Designing a minibinder against Leptonema CheW

The target, CheW from Leptonema (possibly one domain of it): MNREFLTWYVGEQIYGLELHRCKEVEKNLRLTPVPNAKTYIAGIVNLRGDVVTVIDLRQLLRKQTIERPERLQIIRLKSTGTQVAVIAEKIDDILSIADESLEPAGAHMEEQEGYYIQYVAITKKGPILILNSERLLAGRN

The starting binder, 66 residues long: MKKFKKKYGDKIEDFKDFEEFVKEQKKGQMTEEQLKQLIRNFFKLQLGEPITEEEAEEFLELVKSN

Co-folded model of the target and the binder:
Amino acid sequence: MNREFLTWYVGEQIYGLELHRCKEVEKNLRLTPVPNAKTYIAGIVNLRGDVVTVIDLRQLLRKQTIERPERLQIIRLKSTGTQVAVIAEKIDDILSIADESLEPAGAHMEEQEGYYIQYVAITKKGPILILNSERLLAGRN
Amino acid sequence: MKKFKKKYGDKIEDFKDFEEFVKEQKKGQMTEEQLKQLIRNFFKLQLGEPITEEEAEEFLELVKSN
Repeated sequence: MNREFLTWYVGEQIYGLELHRCKEVEKNLRLTPVPNAKTYIAGIVNLRGDVVTVIDLRQLLRKQTIERPERLQIIRLKSTGTQVAVIAEKIDDILSIADESLEPAGAHMEEQEGYYIQYVAITKKGPILILNSERLLAGRN
Repeated sequence: MKKFKKKYGDKIEDFKDFEEFVKEQKKGQMTEEQLKQLIRNFFKLQLGEPITEEEAEEFLELVKSN
């Protein structure tokens, strides 16, 4: 059985998210920083009346601090509650990936990555890290 | 305000800058519903658990009273 994923780059790493979990992609956005927020919160943006919190995967997953451009691209998650998006430096593709090519993330990943990554997809482009959207939306103490 | 302070009273100082940020957004372009959305999103992601609509309203009332 195949599932469809939106893929994008953050640095040289390719990330993915099941297409049915994606609400929209928005480009050319300026974020408003939020004081006291966790370091991986890049800021907020107003999208058609919704206040959307934007997460920086470099900081969340690898604690890397990289200077961000003034204008950003994001992938917004589908949600009935908390409105969350992730920064996408470069949209890649929509890929159909067979279930057999999805390996559960886990013991071979650092704890923080293992928490937020659901699968590693093995593709001809190399490994793609599939986000756990539910954990991104839930937050972590 | 009772529930929010009782539950998070010791941590209120940790969020003073966020409180001021909400106040500035209120002066700007955000509606009260957007402000409550901002507050709920912030605390859910900070604490790893949702705050209630009543708690968000209590925080917003704190912002209005200051």

The binder's second helix lies against a target loop containing Val34, Pro35 and Asn36. Its third helix crosses the target's strands at Ile44, Val51 and Thr53, reaching Thr82 and the helical residues Leu137 and Ala138. Nothing here is measured: all structures and effects on binding are computed. Each mutant is made from the incumbent, the best design so far, and substitutions always refer to the binder.

Phe15Lys + Phe18Tyr + Gln46Glu leaves the predicted hold on the target far looser than the starting design's. No reliable pose emerges. In the incumbent, Phe15 grazes target Asn36, Phe18 rests on target Val34 and Asn36, and Gln46 hydrogen-bonds to the backbone of target Asn36 and Lys38. Glutamate cannot donate such bonds, which may contribute, though all three substitutions are suspects.

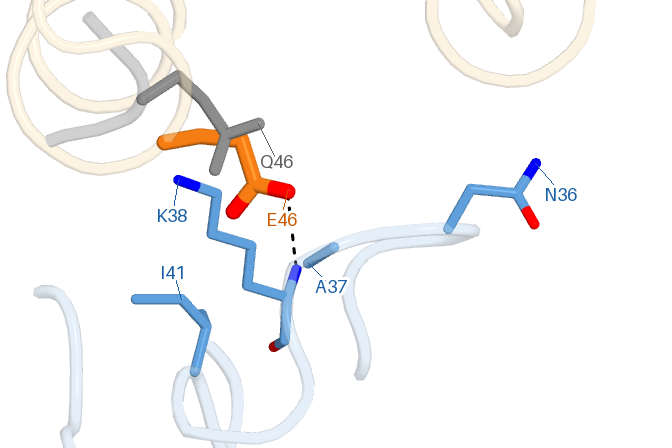
Gln46Glu near target Asn36, Ala37 and Lys38, with the old side chain gray, the new one orange and target residues blue. Dashes in these pictures mark polar contacts in a single prediction; the text follows the consensus of the predictions, so the two can differ.

Asn41Gln + Phe42Tyr + Gln46Ser gives a much stronger predicted binder, which becomes the incumbent. Gln41 keeps asparagine's bond to the target Val51 backbone and adds bonds to target Thr53 and the Gln83 backbone, plausibly through its extra reach. Tyr42 stays on target Val34 and Ala37 and bonds to the Pro35 backbone. Ser46 retains the bond to the target Lys38 backbone but gives up the one to Asn36. The credit cannot be divided among them.

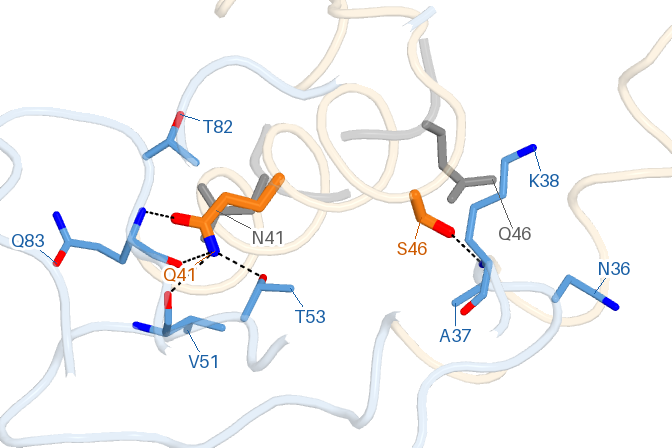
Asn41Gln and Gln46Ser with target Lys38, Val51, Thr53 and Gln83.

Once Phe21Val + Leu45Val is in the sequence, expected affinity is far lower, and the binder cannot be placed with confidence. Phe21 covers target Thr32, Val34, Pro35 and Ile44, while Leu45 nestles against target Thr53, Thr82 and Val84. Valine is probably too short to replace that hydrophobic contact at one or both positions.

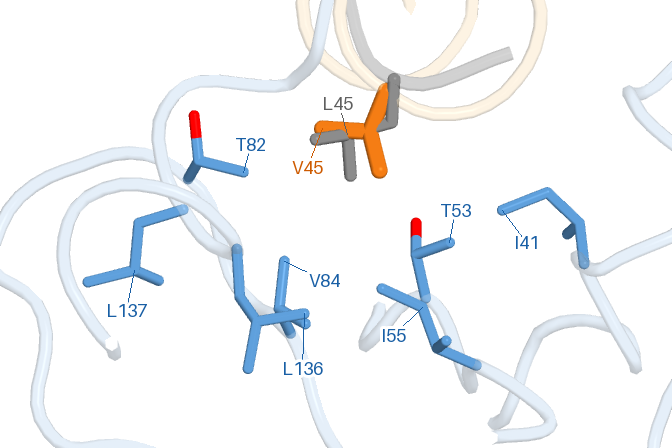
Leu45Val among target Thr53, Thr82 and Val84.

Tyr42Thr + Lys44Arg + Leu47Phe greatly loosens the modelled hold. Thr42 only brushes the target Val34 region that tyrosine covered. Arg44 keeps none of lysine's contacts with target Thr82, Leu137 and Ala138, and Phe47, like leucine, hardly reaches target Asn36. The binder shifts, drawing Phe18 and Phe21 off target Val34, and new contacts elsewhere apparently fail to compensate.

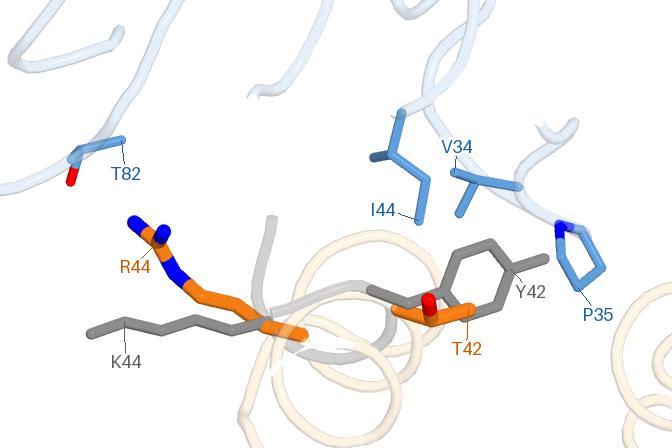
Tyr42Thr and Lys44Arg near target Val34, Pro35 and Thr82, with the old binder laid onto the new pose.

The Tyr42Leu + Lys44Thr mutant is predicted to be a far weaker binder, with no dependable pose. Leucine lacks the ring that lies on target Val34 and Ala37, and threonine may be too short to bond with target Thr82 and the Leu137 backbone. Since the same two positions change together again, their effects remain entangled.

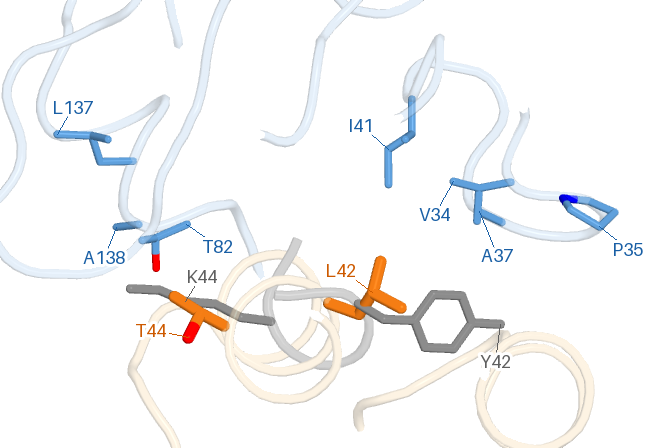
Tyr42Leu and Lys44Thr with target Val34, Ala37, Thr82 and Leu137.

With Asp17Glu + Leu38Tyr + Gln41Phe, computed affinity drops sharply and the pose becomes uncertain. Asp17 lies against target Pro35, and Leu38 against target Ile44 and Val51, where tyrosine may be too bulky. Phenylalanine cannot make any of the side-chain hydrogen bonds of Gln41, a likely part of the loss.

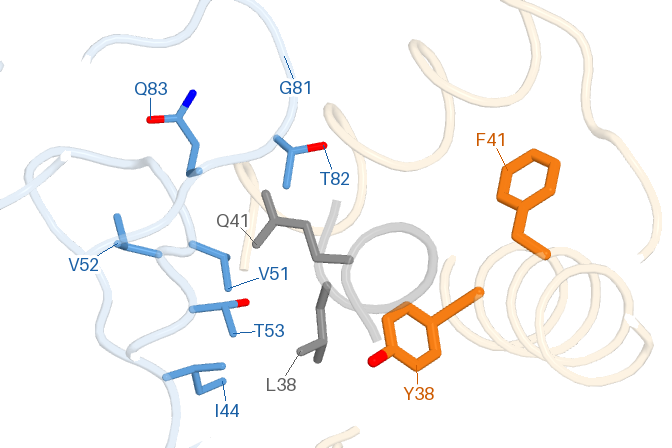
Gln41Phe and Leu38Tyr near target Ile44, Val51 and Thr53, with the mutant laid onto the earlier design's pose.

Gln37Ser + Gly48Thr leaves the predicted grip much looser. Gln37 sits against target Asp50 and bonds to the Val51 backbone, whereas the shorter serine scarcely reaches Val51. Loop position 48 only skims the target's C-terminus before and after, although threonine could restrict a turn that glycine allows. Binder Leu45 also loses touch with target Val84.

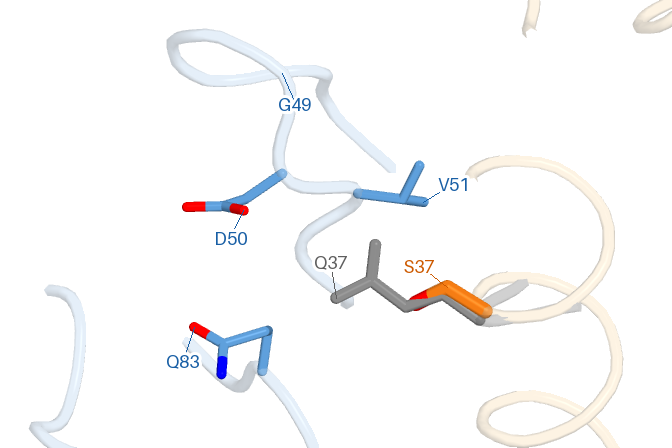
Gln37Ser beside target Asp50 and Val51.

The Gln25Arg + Leu45Ser + Ser46Ala mutant is a far weaker binder in the prediction, and has no trustworthy pose. Gln25 has only marginal contact with target Thr32, so the other changes seem likelier causes. Serine removes the hydrophobic bulk of Leu45, and alanine removes the hydroxyl with which Ser46 bonds to the target Lys38 backbone.

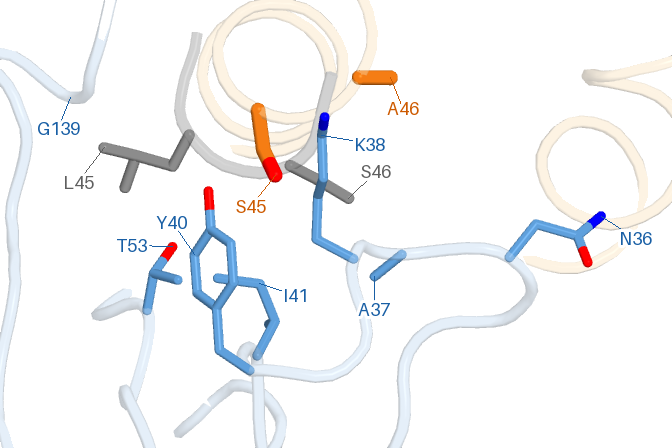
Leu45Ser and Ser46Ala near target Lys38, Tyr40 and Thr53.

Once Tyr8Phe + Asp17Glu is in place, predicted affinity is higher, and both substitutions carry forward. Position 8, in the first helix, makes no lasting target contact with either ring. Where Asp17 rests on target Pro35, the longer Glu17 hydrogen-bonds to target Asn36, which may explain the gain. Its earlier failure alongside Leu38Tyr + Gln41Phe therefore probably reflects those companions.

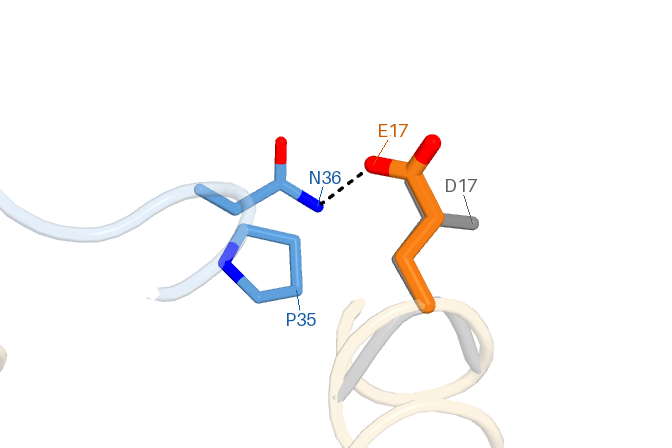
Asp17Glu beside target Pro35 and Asn36.

Lys5Leu + Glu33Lys tightens the modelled hold, making this mutant the incumbent. Position 5 stays clear of the target. Glu33 has no stable partner there either, but Lys33 forms a salt bridge with target Asp50, so charge complementarity is the natural inference. Binder Gln34 gains packing against target Gly49, while Gln37 and Leu38 lose theirs against target Val51.

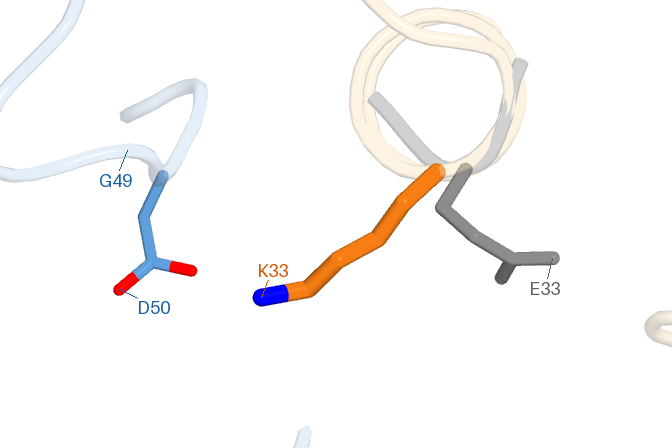
Glu33Lys beside target Gly49 and Asp50.

The Lys44Gln + Thr52Ser mutant is expected to be a much weaker binder. Here Gln44 makes none of lysine's contacts with target Thr82, Leu137 and Ala138, and loop position 52 is off the interface in both designs. Binder Lys33 and Gln37 also lose their bonds to target Asp50. The contacts do not reveal which substitution sets off these losses.

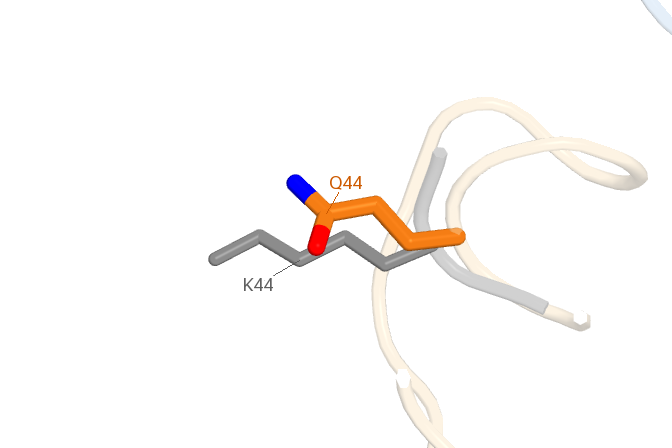
Lys44Gln, with the old binder laid onto the new pose and no target residue near enough to draw.

With Glu17His + Phe18Asn + Leu45Met, predicted affinity is far lower, and no convincing pose is found. Glu17 only grazes target Pro35 and Asn36 in this model of the incumbent, so its hydrogen bond looks intermittent. Asparagine removes the Phe18 ring from target Val34, and flexible methionine may fit target Thr53, Thr82 and Val84 less snugly than leucine.

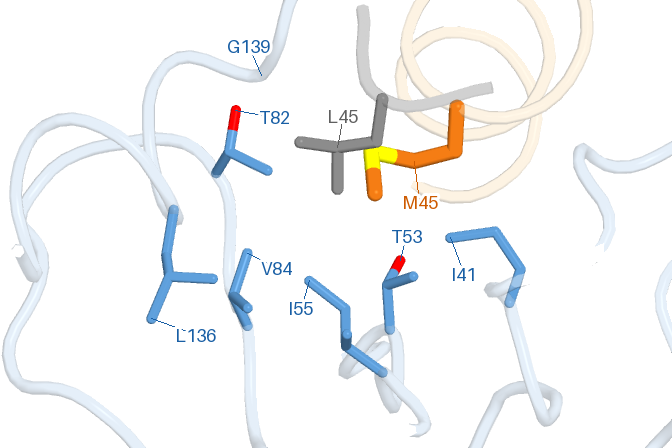
Leu45Met among target Thr53, Thr82 and Val84.

Lys7Arg + Gly28Lys + Lys44Gln leaves the predicted hold tighter, and all three are kept. Positions 7 and 28 have no persistent target contact before or after, though lysine may steady the second helix better than glycine. Gln44 preserves lysine's bonds to target Thr82 and the Leu137 backbone and adds one to the Ala138 backbone. Because Lys44Gln fares badly with Thr52Ser, its value seems to depend on the rest of the binder.

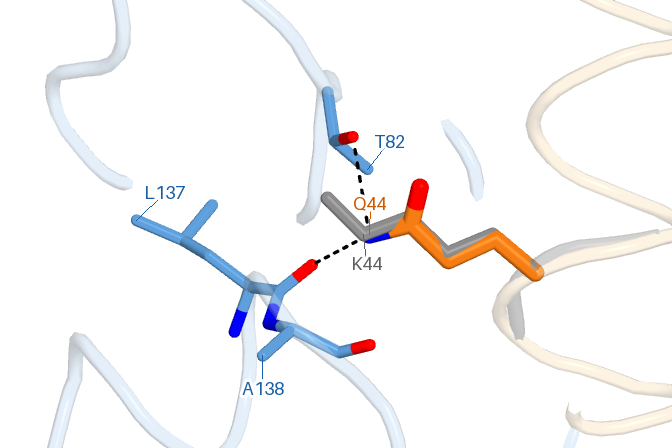
Lys44Gln with target Thr82, Leu137 and Ala138.

The Gln37Lys + Leu38Phe + Gly48Leu mutant is computed to be a far weaker binder. Lys37 abandons glutamine's bonds to target Asp50 and the Val51 backbone and merely brushes target Gly81 and Gln83. Phe38 extends leucine's contact with target Ile44 to Val34 and Val51, and Leu48 reaches target Arg140. This added packing apparently cannot offset the losses, which include the binder's Lys33 salt bridge.

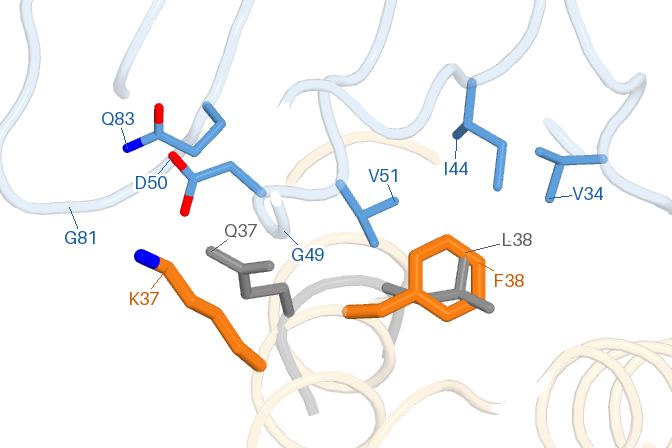
Gln37Lys and Leu38Phe with target Val34, Ile44, Asp50 and Val51.

Once Phe18Tyr + Phe21Trp + Gln34Glu is introduced, expected affinity falls steeply. Tyr18 still lies on target Val34, but Trp21, despite its size, loses phenylalanine's contacts with target Thr32 and Pro33. Glu34 trades glutamine's bond to the target Gly49 backbone for one to target Asn46, and binder Met30 leaves target Val51. Poorer ring fit and a negative charge near target Asp50 are both plausible causes.

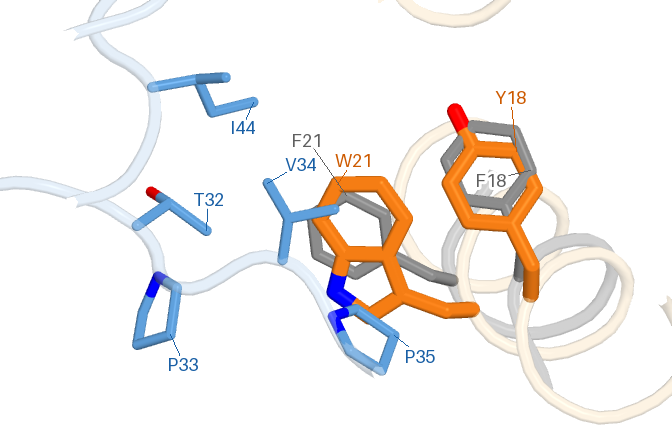
Phe21Trp and Phe18Tyr against target Thr32, Pro33, Val34 and Pro35.

Gln41Leu + Ser46Tyr leaves the predicted hold far looser, without a credible pose. Leucine is close to glutamine in size but cannot reproduce its bonds to target Thr53 and the Val51 and Gln83 backbone. Tyrosine may also crowd target Ala37, against which the small Ser46 fits.

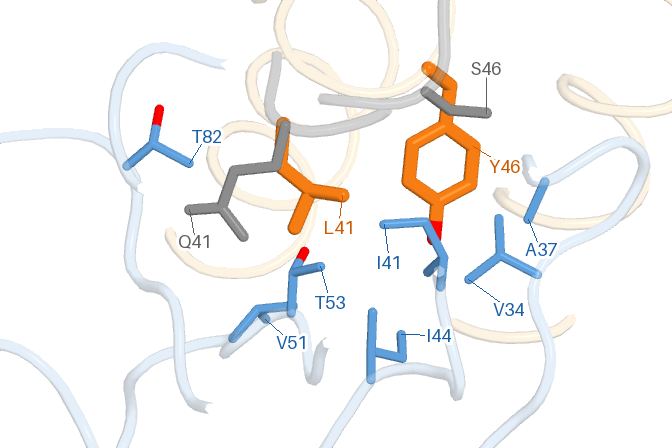
Gln41Leu and Ser46Tyr near target Ala37, Val51 and Thr53.

The best design overall is the incumbent produced by Lys7Arg + Gly28Lys + Lys44Gln. It also carries Lys5Leu + Tyr8Phe + Asp17Glu + Glu33Lys + Asn41Gln + Phe42Tyr + Gln46Ser, and is predicted to bind far better than the start, with a confidently modelled interface.

Its sequence is: MKKFLKRFGDKIEDFKEFEEFVKEQKKKQMTEKQLKQLIRQYFQLSLGEPITEEEAEEFLELVKSN

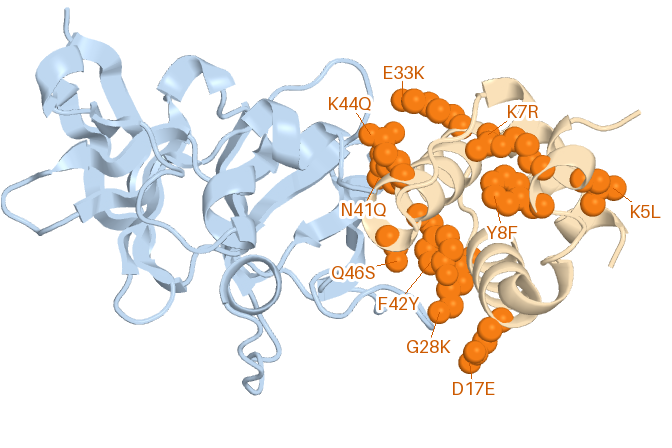
The whole final complex, with the target pale blue, the binder pale orange and side chains that differ from the start as orange spheres.

Since every mutant combines substitutions, preferences at single positions are inferences. For the target's hydrophobic surface around Val34, Pro35 and Ile44, the predictions favor phenylalanine at binder positions 18 and 21, leucine at 38 and tyrosine at 42. They also favor Leu45 against target Thr53, Thr82 and Val84, and Met30 on target Val51.

Around this packing, they favor polar side chains of the right reach. Binder Gln34, Gln37 and Gln41 bond to the target backbone at Gly49, Val51 and Gln83, while binder Lys33 pairs with target Asp50. Binder Glu17 can reach target Asn36, a small Ser46 meets the target Lys38 backbone, and glutamine or lysine at 44 can engage target Thr82 and Leu137.

The predictions argue against shrinking the hydrophobic anchors, enlarging positions 21 or 38, making position 41 nonpolar, and replacing Gln34, Gln37 or Gly48. They favor a binder that fits the hydrophobic patches closely and keeps its hydrogen bonds to the target's exposed backbone.